The target is an outer membrane lipoprotein-sorting protein from Alteromonadales. Its site is made mostly of loops and strands, with nonpolar side chains lying among several arginines and lysines.

Target sequence: MFKFISKISFCVISMVSLSTMAQTVYQEDSEAFDPQLSLISVDAFRSESDSVKISATVRAYDNDALKNEKQYDVYSSTNKKSLVVFKSASEQGQKVLMKESDFWMFMPRSRRPIRITPLQKLLGEASLGDIATLSWSKDYQVSSFSSDKSEIVFNLSANSSKASYQKIQLTVDKSDLFPLKAELYLRSGKHAKTATFDRGQRNGKSKVVAMSLQDQMQPGKRTVIAYDEIKPIKVPSKLFNPQILIRSDLDKLLTQ

Starting sequence of the 63-residue minibinder: MESKAAIVVLDFLLVLSFLSPEFLKDNPEVIKELKEVAKENEGEKDEDKILEKGEEVLKKYYG

The predicted pose of the binder on its target:
Amino acid sequence: MFKFISKISFCVISMVSLSTMAQTVYQEDSEAFDPQLSLISVDAFRSESDSVKISATVRAYDNDALKNEKQYDVYSSTNKKSLVVFKSASEQGQKVLMKESDFWMFMPRSRRPIRITPLQKLLGEASLGDIATLSWSKDYQVSSFSSDKSEIVFNLSANSSKASYQKIQLTVDKSDLFPLKAELYLRSGKHAKTATFDRGQRNGKSKVVAMSLQDQMQPGKRTVIAYDEIKPIKVPSKLFNPQILIRSDLDKLLTQ
Amino acid sequence: MESKAAIVVLDFLLVLSFLSPEFLKDNPEVIKELKEVAKENEGEKDEDKILEKGEEVLKKYYG
């Protein structure tokens, strides 16, 4: 159990008892702190709604030189459902569905969806999993945490073995819980990437406006996911049905 | 009679060619490794297990 959340209550007389009683007082305050509920507050900086359309631009850099740029629309709904729609001209008609941690690729003129993995890279260091998900609290449990004067570090463990990152070390600003950094670990324990988050304004509120991904072994290779727009919308449930996605135009599904 | 593993691996290669053509150009041995997954798992009927084997190949090159 992490020391900042532990609760102890004593009647003790010694100097050790005084230290323990001080610990008990601060542990009463620490027991009011719920790290899993705090993770929900962290998520709110990424999106205000569980049902959104995100317009995103992904830019890949090599030693600060822009090497490639692609655009995506992401339709996200409750309970781990996302549809990534490829918007760049060379990729038009391509879609990726995430449903219950399973990923399907839809290609133009394909008669069936194709099972894929979330580690498939879209551009540079950004994978399908990186763009398709905006929430930690739904997919991760806080296994432990620590803090100092300015930051809280949450150690997150995935709820499912299918998650791209089985462990995440998430650093947040202690004052408002804004996400500062996420260190992303594969099942093997490999530190695959570090994500950092840009604070900006969205409708007069402080929000994450970009996520930068950097390969841990190649510091010159950096990829930025810019969230150009996030709109609350009613996302039709049919948008997340693989058989319907194959047969239907996206615009028609959105008007239902 | 095509095996389940052959279908899954062909799908893997198709997606790589669309999403990551430079990756395939830079790492042509991946194609042979994925074809070996198909051969080694010829009798496997669980698509999820075959998909996991393909993911293990990609993990050698990612990061």

All structures and binding effects here are inferred by computation, and none is observed in an experiment. The binder meets the site mainly through helices 1 and 4. Each mutant is made from the template, meaning the best design so far, and ranked against it. Residues belong to the binder unless marked as the target's.

## Mutant 1: V15->T

V15, in helix 1, rests against target M105, I114 and I116. With threonine, predicted binding is weaker, and the starting design remains the template. The mutant cannot be placed reliably on the target. Threonine is close to valine in shape, so the likely cost is a hydroxyl among nonpolar side chains.

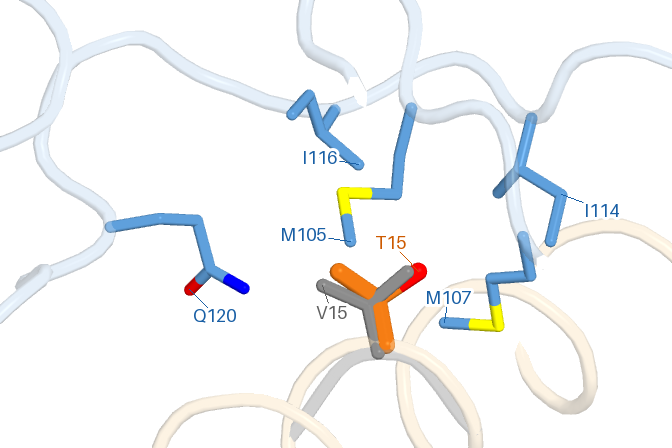
V15->T laid onto the template's pose, with the old side chain gray, the new one orange, and target M105, I114 and I116 blue. These views use one predicted model apiece and draw its polar contacts as dashes; only those that persist from model to model count as bonds in the text.

## Mutant 2: L14->I

L14, in helix 1, touches target M107. Predicted binding is about the same, so the template is kept. I14 still reaches target M107, suggesting that either branching pattern serves. Elsewhere, E55 gains a hydrogen bond to target T117, while K59 leaves target L119 and Y62 loses its backbone hydrogen bond to target K190.

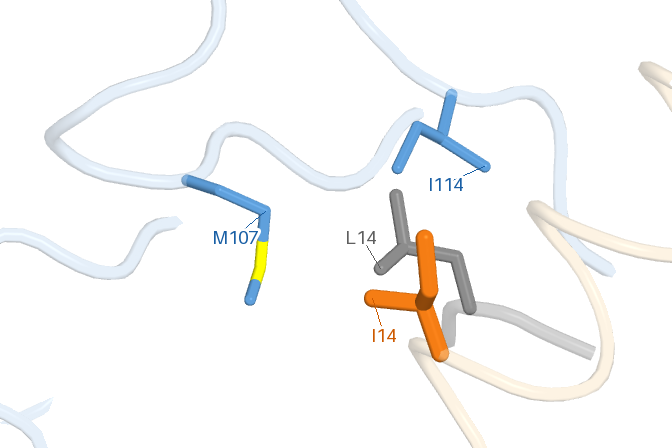
L14->I beside target M107 and I114.

## Mutant 3: F12->Y + F18->V

Both positions lie in helix 1, F12 against target T117 and F18 against target M107. The modelled interface improves, and both replacements enter the template. Y12 hydrogen-bonds to target T117, and the smaller V18 retains contact with target M107. The added hydroxyl is a plausible source of the gain, but neither replacement is tested alone.

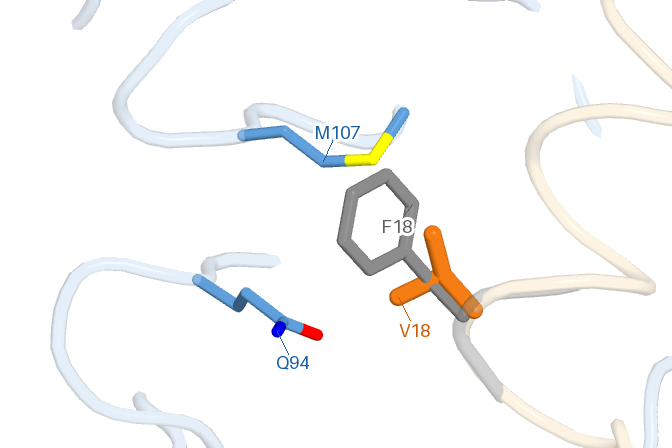
F18->V with target Q94 and M107.

## Mutant 4: L14->P

Proline takes the place of the helix 1 leucine that meets target M107. Predicted binding is much weaker, and L14 stays. No dependable bound arrangement emerges. Proline lacks the backbone NH needed for helical hydrogen bonding, so it probably distorts a helix that carries much of the interface.

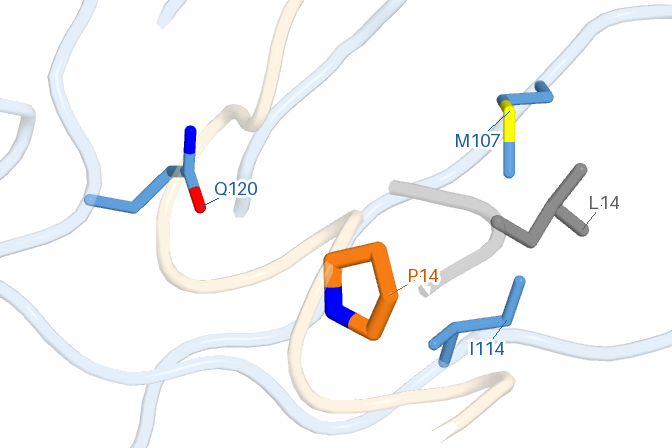
L14->P laid onto the template's pose, near target M107, I114 and Q120.

## Mutant 5: L19->V

In this template, L19 at the end of helix 1 leans on target F86. The modelled interface deteriorates, and the replacement is dropped. The mutant's position on the target is uncertain. Valine may be too short to reach the aromatic ring, and it also favors helices less than leucine does.

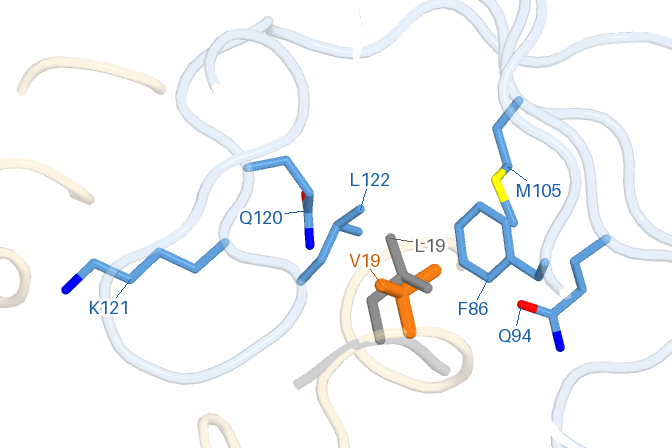
L19->V among target F86, Q94 and M105.

## Mutant 6: K59->E

K59, in helix 4, touches target L119 and, in the starting design, sits near the like charge of target R187. Predicted binding is much stronger, and E59 joins the template. The glutamate contacts target L119, L186 and R187, forming a salt bridge with the arginine. Turning repulsion into attraction likely explains the gain. Helix 1 also adds contacts, Y12 with target I116 and Q120, and L19 with target L128.

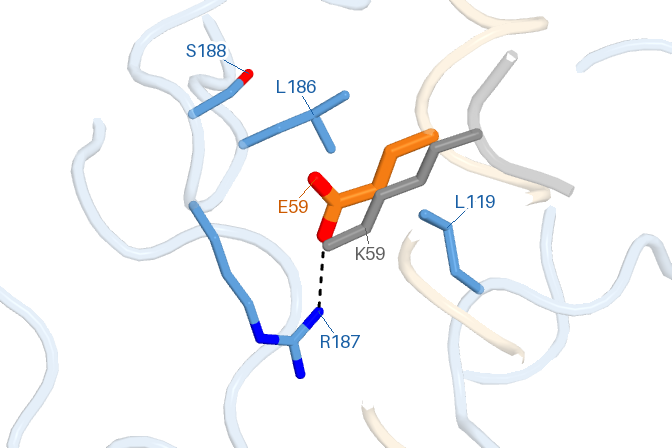
K59->E with target L119, L186 and R187.

## Mutant 7: S20->P + E59->K

S20, in the loop after helix 1, hydrogen-bonds to the backbone of target K121, and E59 pairs with target R187. The modelled interface deteriorates sharply, so neither replacement is kept. The binder shifts: P20 lies against target K121, K59 only grazes target T117, and Y12 moves to target I114 and R115. Undoing the charge reversal of mutant 6 probably contributes, while the share due to proline is unresolved.

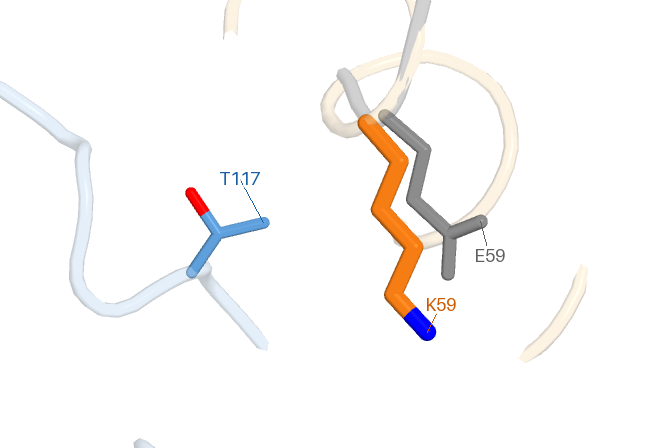
E59->K near target T117, with the template laid onto the mutant's pose.

## Mutant 8: E47->A

E47, in helix 4, lies along target R115 and forms a salt bridge with it. Alanine gives weaker predicted binding, and E47 is retained. A47 hardly reaches the arginine, so the missing charge pair is the likely cause. Packing also lapses between E59 and target R187, and between Y62 and target K193.

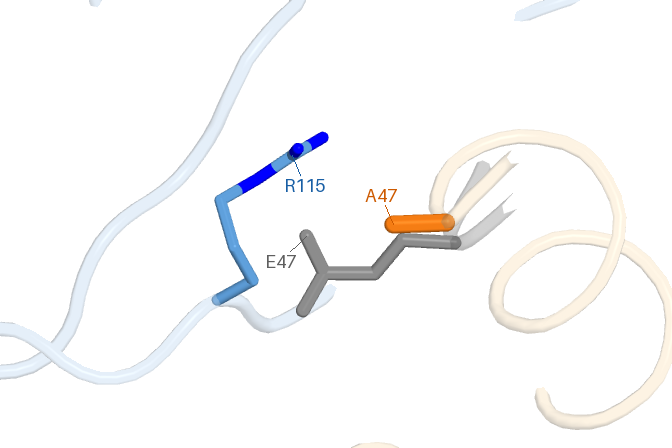
E47->A next to target R115.

## Mutant 9: Y12->S

Y12 covers target I116, T117 and Q120 and hydrogen-bonds to the threonine. The modelled interface deteriorates, leaving the template unchanged. S12 makes no lasting contact with the target, although L19 and S20 pick up target Q120. A hydroxyl alone seems insufficient without the ring that carries it across the gap and supplies packing surface.

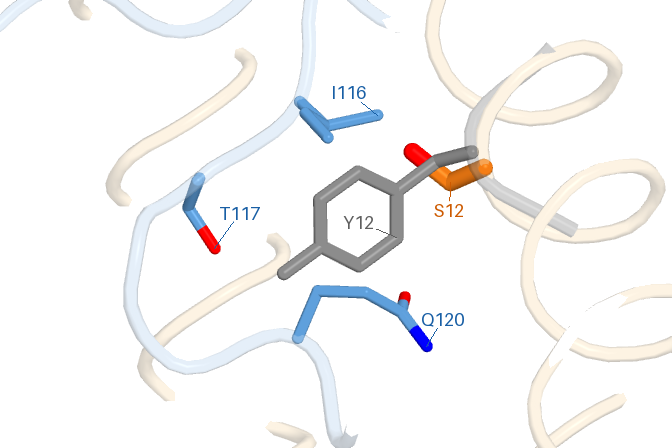
Y12->S with target I116, T117 and Q120.

## Mutant 10: Y62->F

Y62, in the C-terminal loop, touches target L119, K121 and K193. It hydrogen-bonds to the backbone of target L119, and its own backbone bonds to target K190. Predicted binding is essentially unchanged, and the template keeps tyrosine. F62 gives up the bond to target L119, preserves the other contacts and adds target A192. The ring appears to matter more than the hydroxyl.

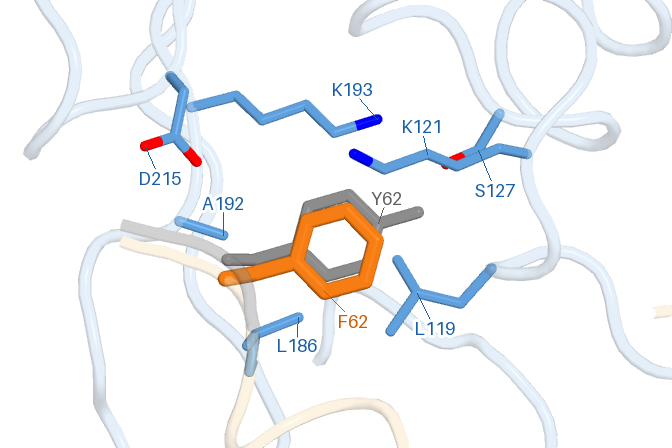
Y62->F among target L119, K121, A192 and K193.

## Mutant 11: V15->T + Y62->M

V15 now sits against target M105, I114, I116 and Q120, while Y62 spans target L119, K121 and K193. The pair makes predicted binding much weaker and is discarded. In a shifted pose, T15 keeps its nonpolar neighbors and hydrogen-bonds to target Q120, but M62 holds only target L119. Threonine is already unfavorable in mutant 1, and losing the ring at 62 may add to that cost, though methionine is not tested alone.

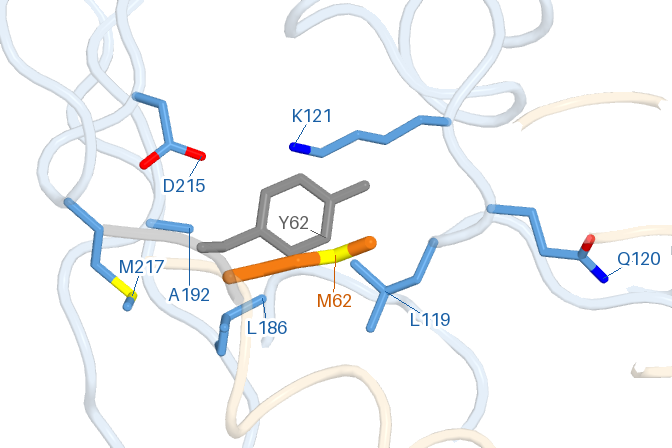
Y62->M with target L119, K121 and A192.

## Mutant 12: Y12->T + E47->S

Y12 contacts target I116, T117 and Q120, and E47 pairs with target R115. The modelled interface deteriorates, and the template stands. Neither T12 nor S47 keeps a stable hold on the target. As in mutants 8 and 9, short side chains seem unable to span the distance at these positions.

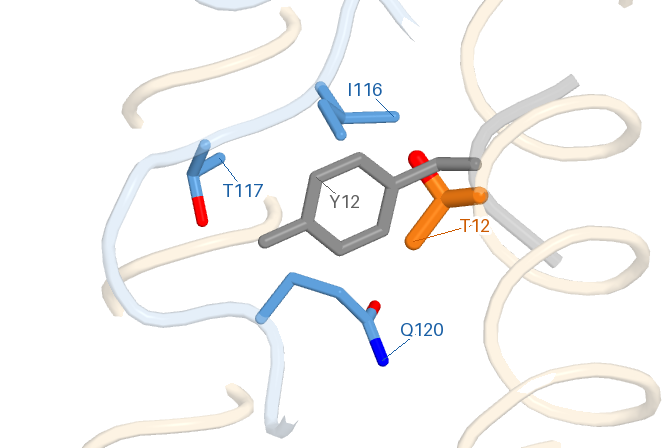
Y12->T beside target I116, T117 and Q120.

## Mutant 13: L19->Y

L19 now nestles among target F86, M105 and L128. Predicted binding is weaker with tyrosine, so leucine stays. Y19 keeps target F86 and M105, trades target L128 for M107 and L122, and hydrogen-bonds to target Q94. Meanwhile Y12, L14 and V15 lose target I116, M107 and I114, respectively. The bulky ring probably makes its contacts at the expense of the rest of helix 1.

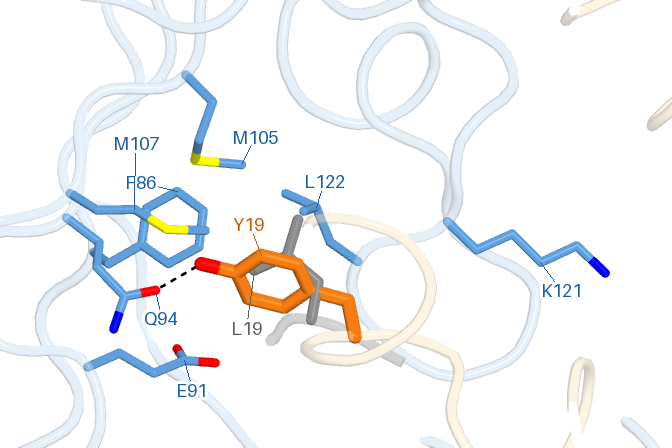
L19->Y among target F86, Q94, M105, M107 and L122.

## Mutant 14: L19->N

Asparagine replaces the same leucine, which contacts target F86, M105 and L128. The modelled interface deteriorates greatly, and the mutant is set aside. N19 hydrogen-bonds to target Q94 but loses the nonpolar packing, and L14 parts from target M107. A polar bond apparently cannot make up for leaving this hydrophobic patch unfilled.

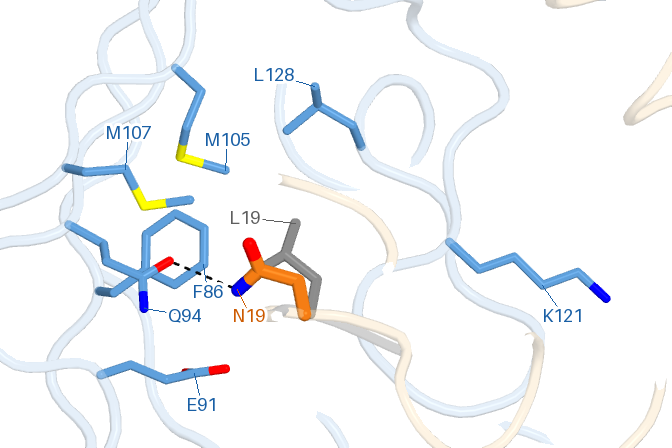
L19->N with target F86, Q94, M105 and L128.

## Mutant 15: F23->K

F23, in helix 2, lies against target K121. The replacement leads to weaker predicted binding and is not carried forward. K23 puts a positive charge beside that lysine, likely exchanging useful packing for repulsion. Backbone hydrogen bonds from Y62 to target K190 and from G63 to target A192 also disappear.

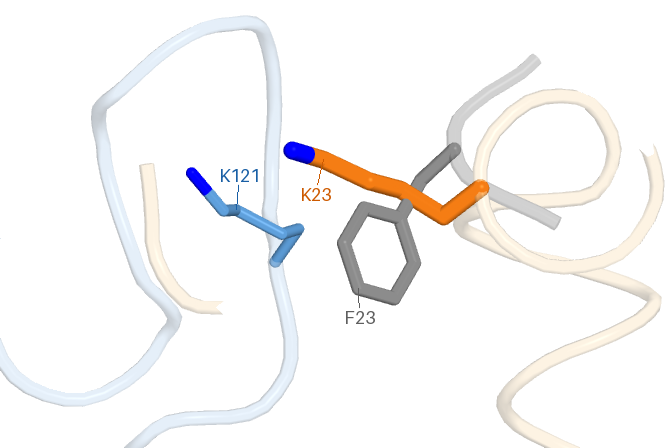
F23->K next to target K121.

## Mutant 16: L51->I + G63->L

L51, in helix 4, contacts target R115, I116 and T117. The terminal G63 hydrogen-bonds through its backbone to target A192 and D215. The modelled interface deteriorates, and both original residues remain. I51 touches only target R115, L63 exchanges the backbone bonds for contact with target L186, and Y12 loses its hydrogen bond to target T117. Either replacement could be responsible, and this mutant cannot separate them.

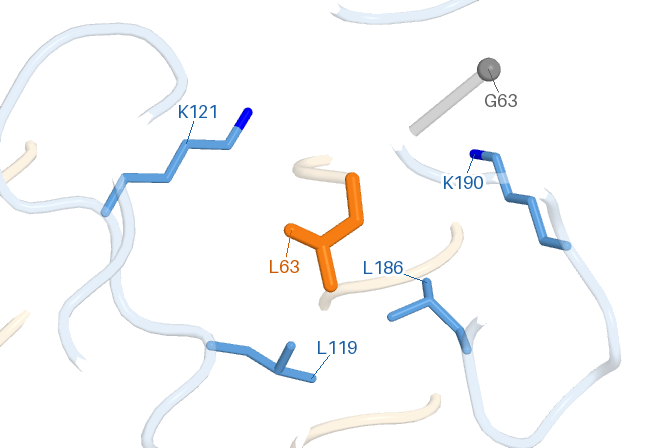
G63->L near target L186 and K190, with the template laid onto the mutant's pose.

## Mutant 17: L51->I

Here the only residue changed is L51, which lies across target R115, I116 and T117. Predicted binding is weaker, and the template is retained. I51 keeps target R115 and T117 but misses target I116, and the salt bridge from E47 to target R115 is lost. Branching nearer the backbone seems to fit this stretch less well. That could account for mutant 16, leaving the effect of G63->L open.

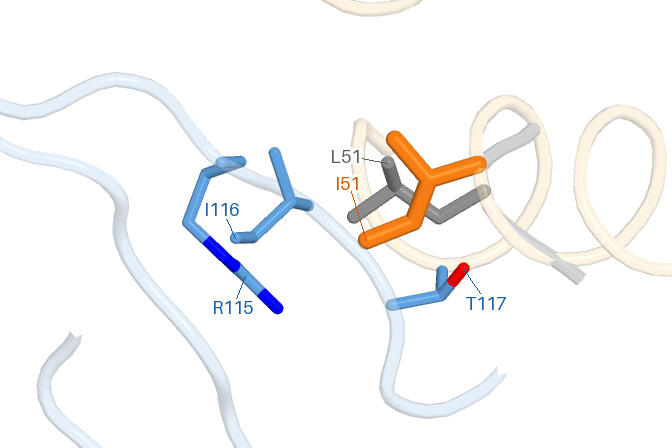
L51->I with target R115, I116 and T117.

## Mutant 18: L16->T + L19->V

In helix 1, L16 only brushes target Q120, whereas L19 is set against target F86, M105 and L128. Predicted binding is much weaker, and neither replacement is adopted. The bound pose is too uncertain for contacts to be read. Valine at 19 is already unfavorable in mutant 5. A second beta-branched residue may further destabilize the helix, but L16->T is not isolated.

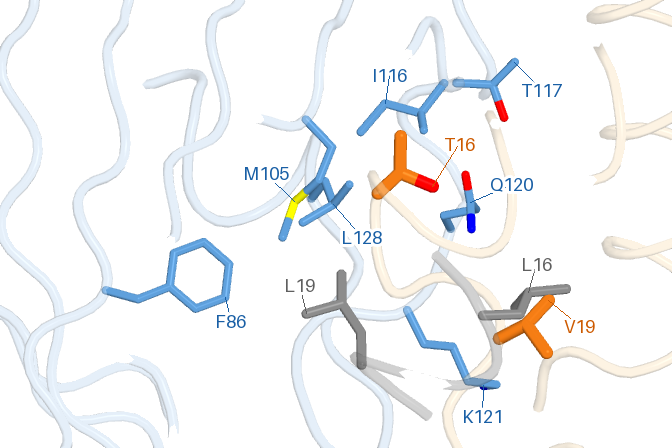
L16->T + L19->V laid onto the template's pose, near target F86, M105, Q120 and L128.

## The best design

The best design is mutant 6, which carries F12->Y + F18->V + K59->E relative to the start. Its predicted binding is much stronger than that of the starting design, and its interface is modelled with confidence.

Final sequence: MESKAAIVVLDYLLVLSVLSPEFLKDNPEVIKELKEVAKENEGEKDEDKILEKGEEVLEKYYG

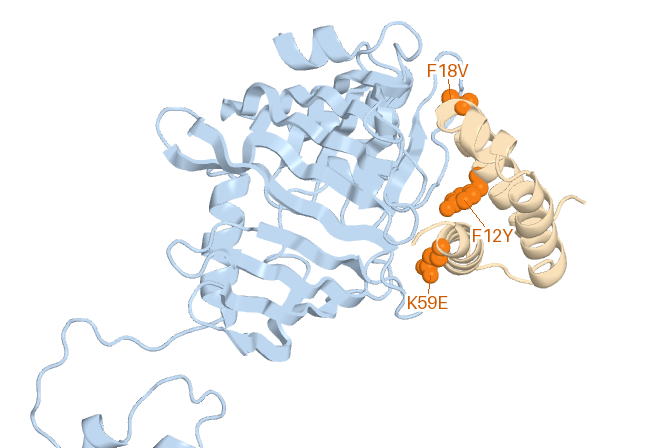
The final complex, with the target pale blue, the binder pale orange, and the side chains that differ from the start as orange spheres.

## What this target wants from a binder

The predictions favor acidic side chains facing the target's basic loops. Glutamate at 59, opposite target R187, gives the largest modelled gain, and removing the E47 pairing with target R115 is unfavorable. In the final model, D11 also pairs with target R112, D48 with target R115 and K162, and E52 and E55 with target R187, though these positions are not varied.

They also favor closely fitted nonpolar residues: valine at 15 against target M105, I114 and I116, leucine at 19 against target F86, M105 and L128, and leucine at 51 along target R115 to T117. Position 14 accepts leucine or isoleucine. Aromatic rings complete the interface, with tyrosine at 12 reaching target T117, phenylalanine at 23 beside target K121, and tyrosine or phenylalanine at 62.

The predictions disfavor lysine at 23 or 59, proline at 14, short side chains at 12 or 47, threonine at 15, isoleucine at 51, and a smaller, bulkier or polar residue at 19. Across these models, a new hydrogen bond does not appear to repay the loss of well-fitted nonpolar packing.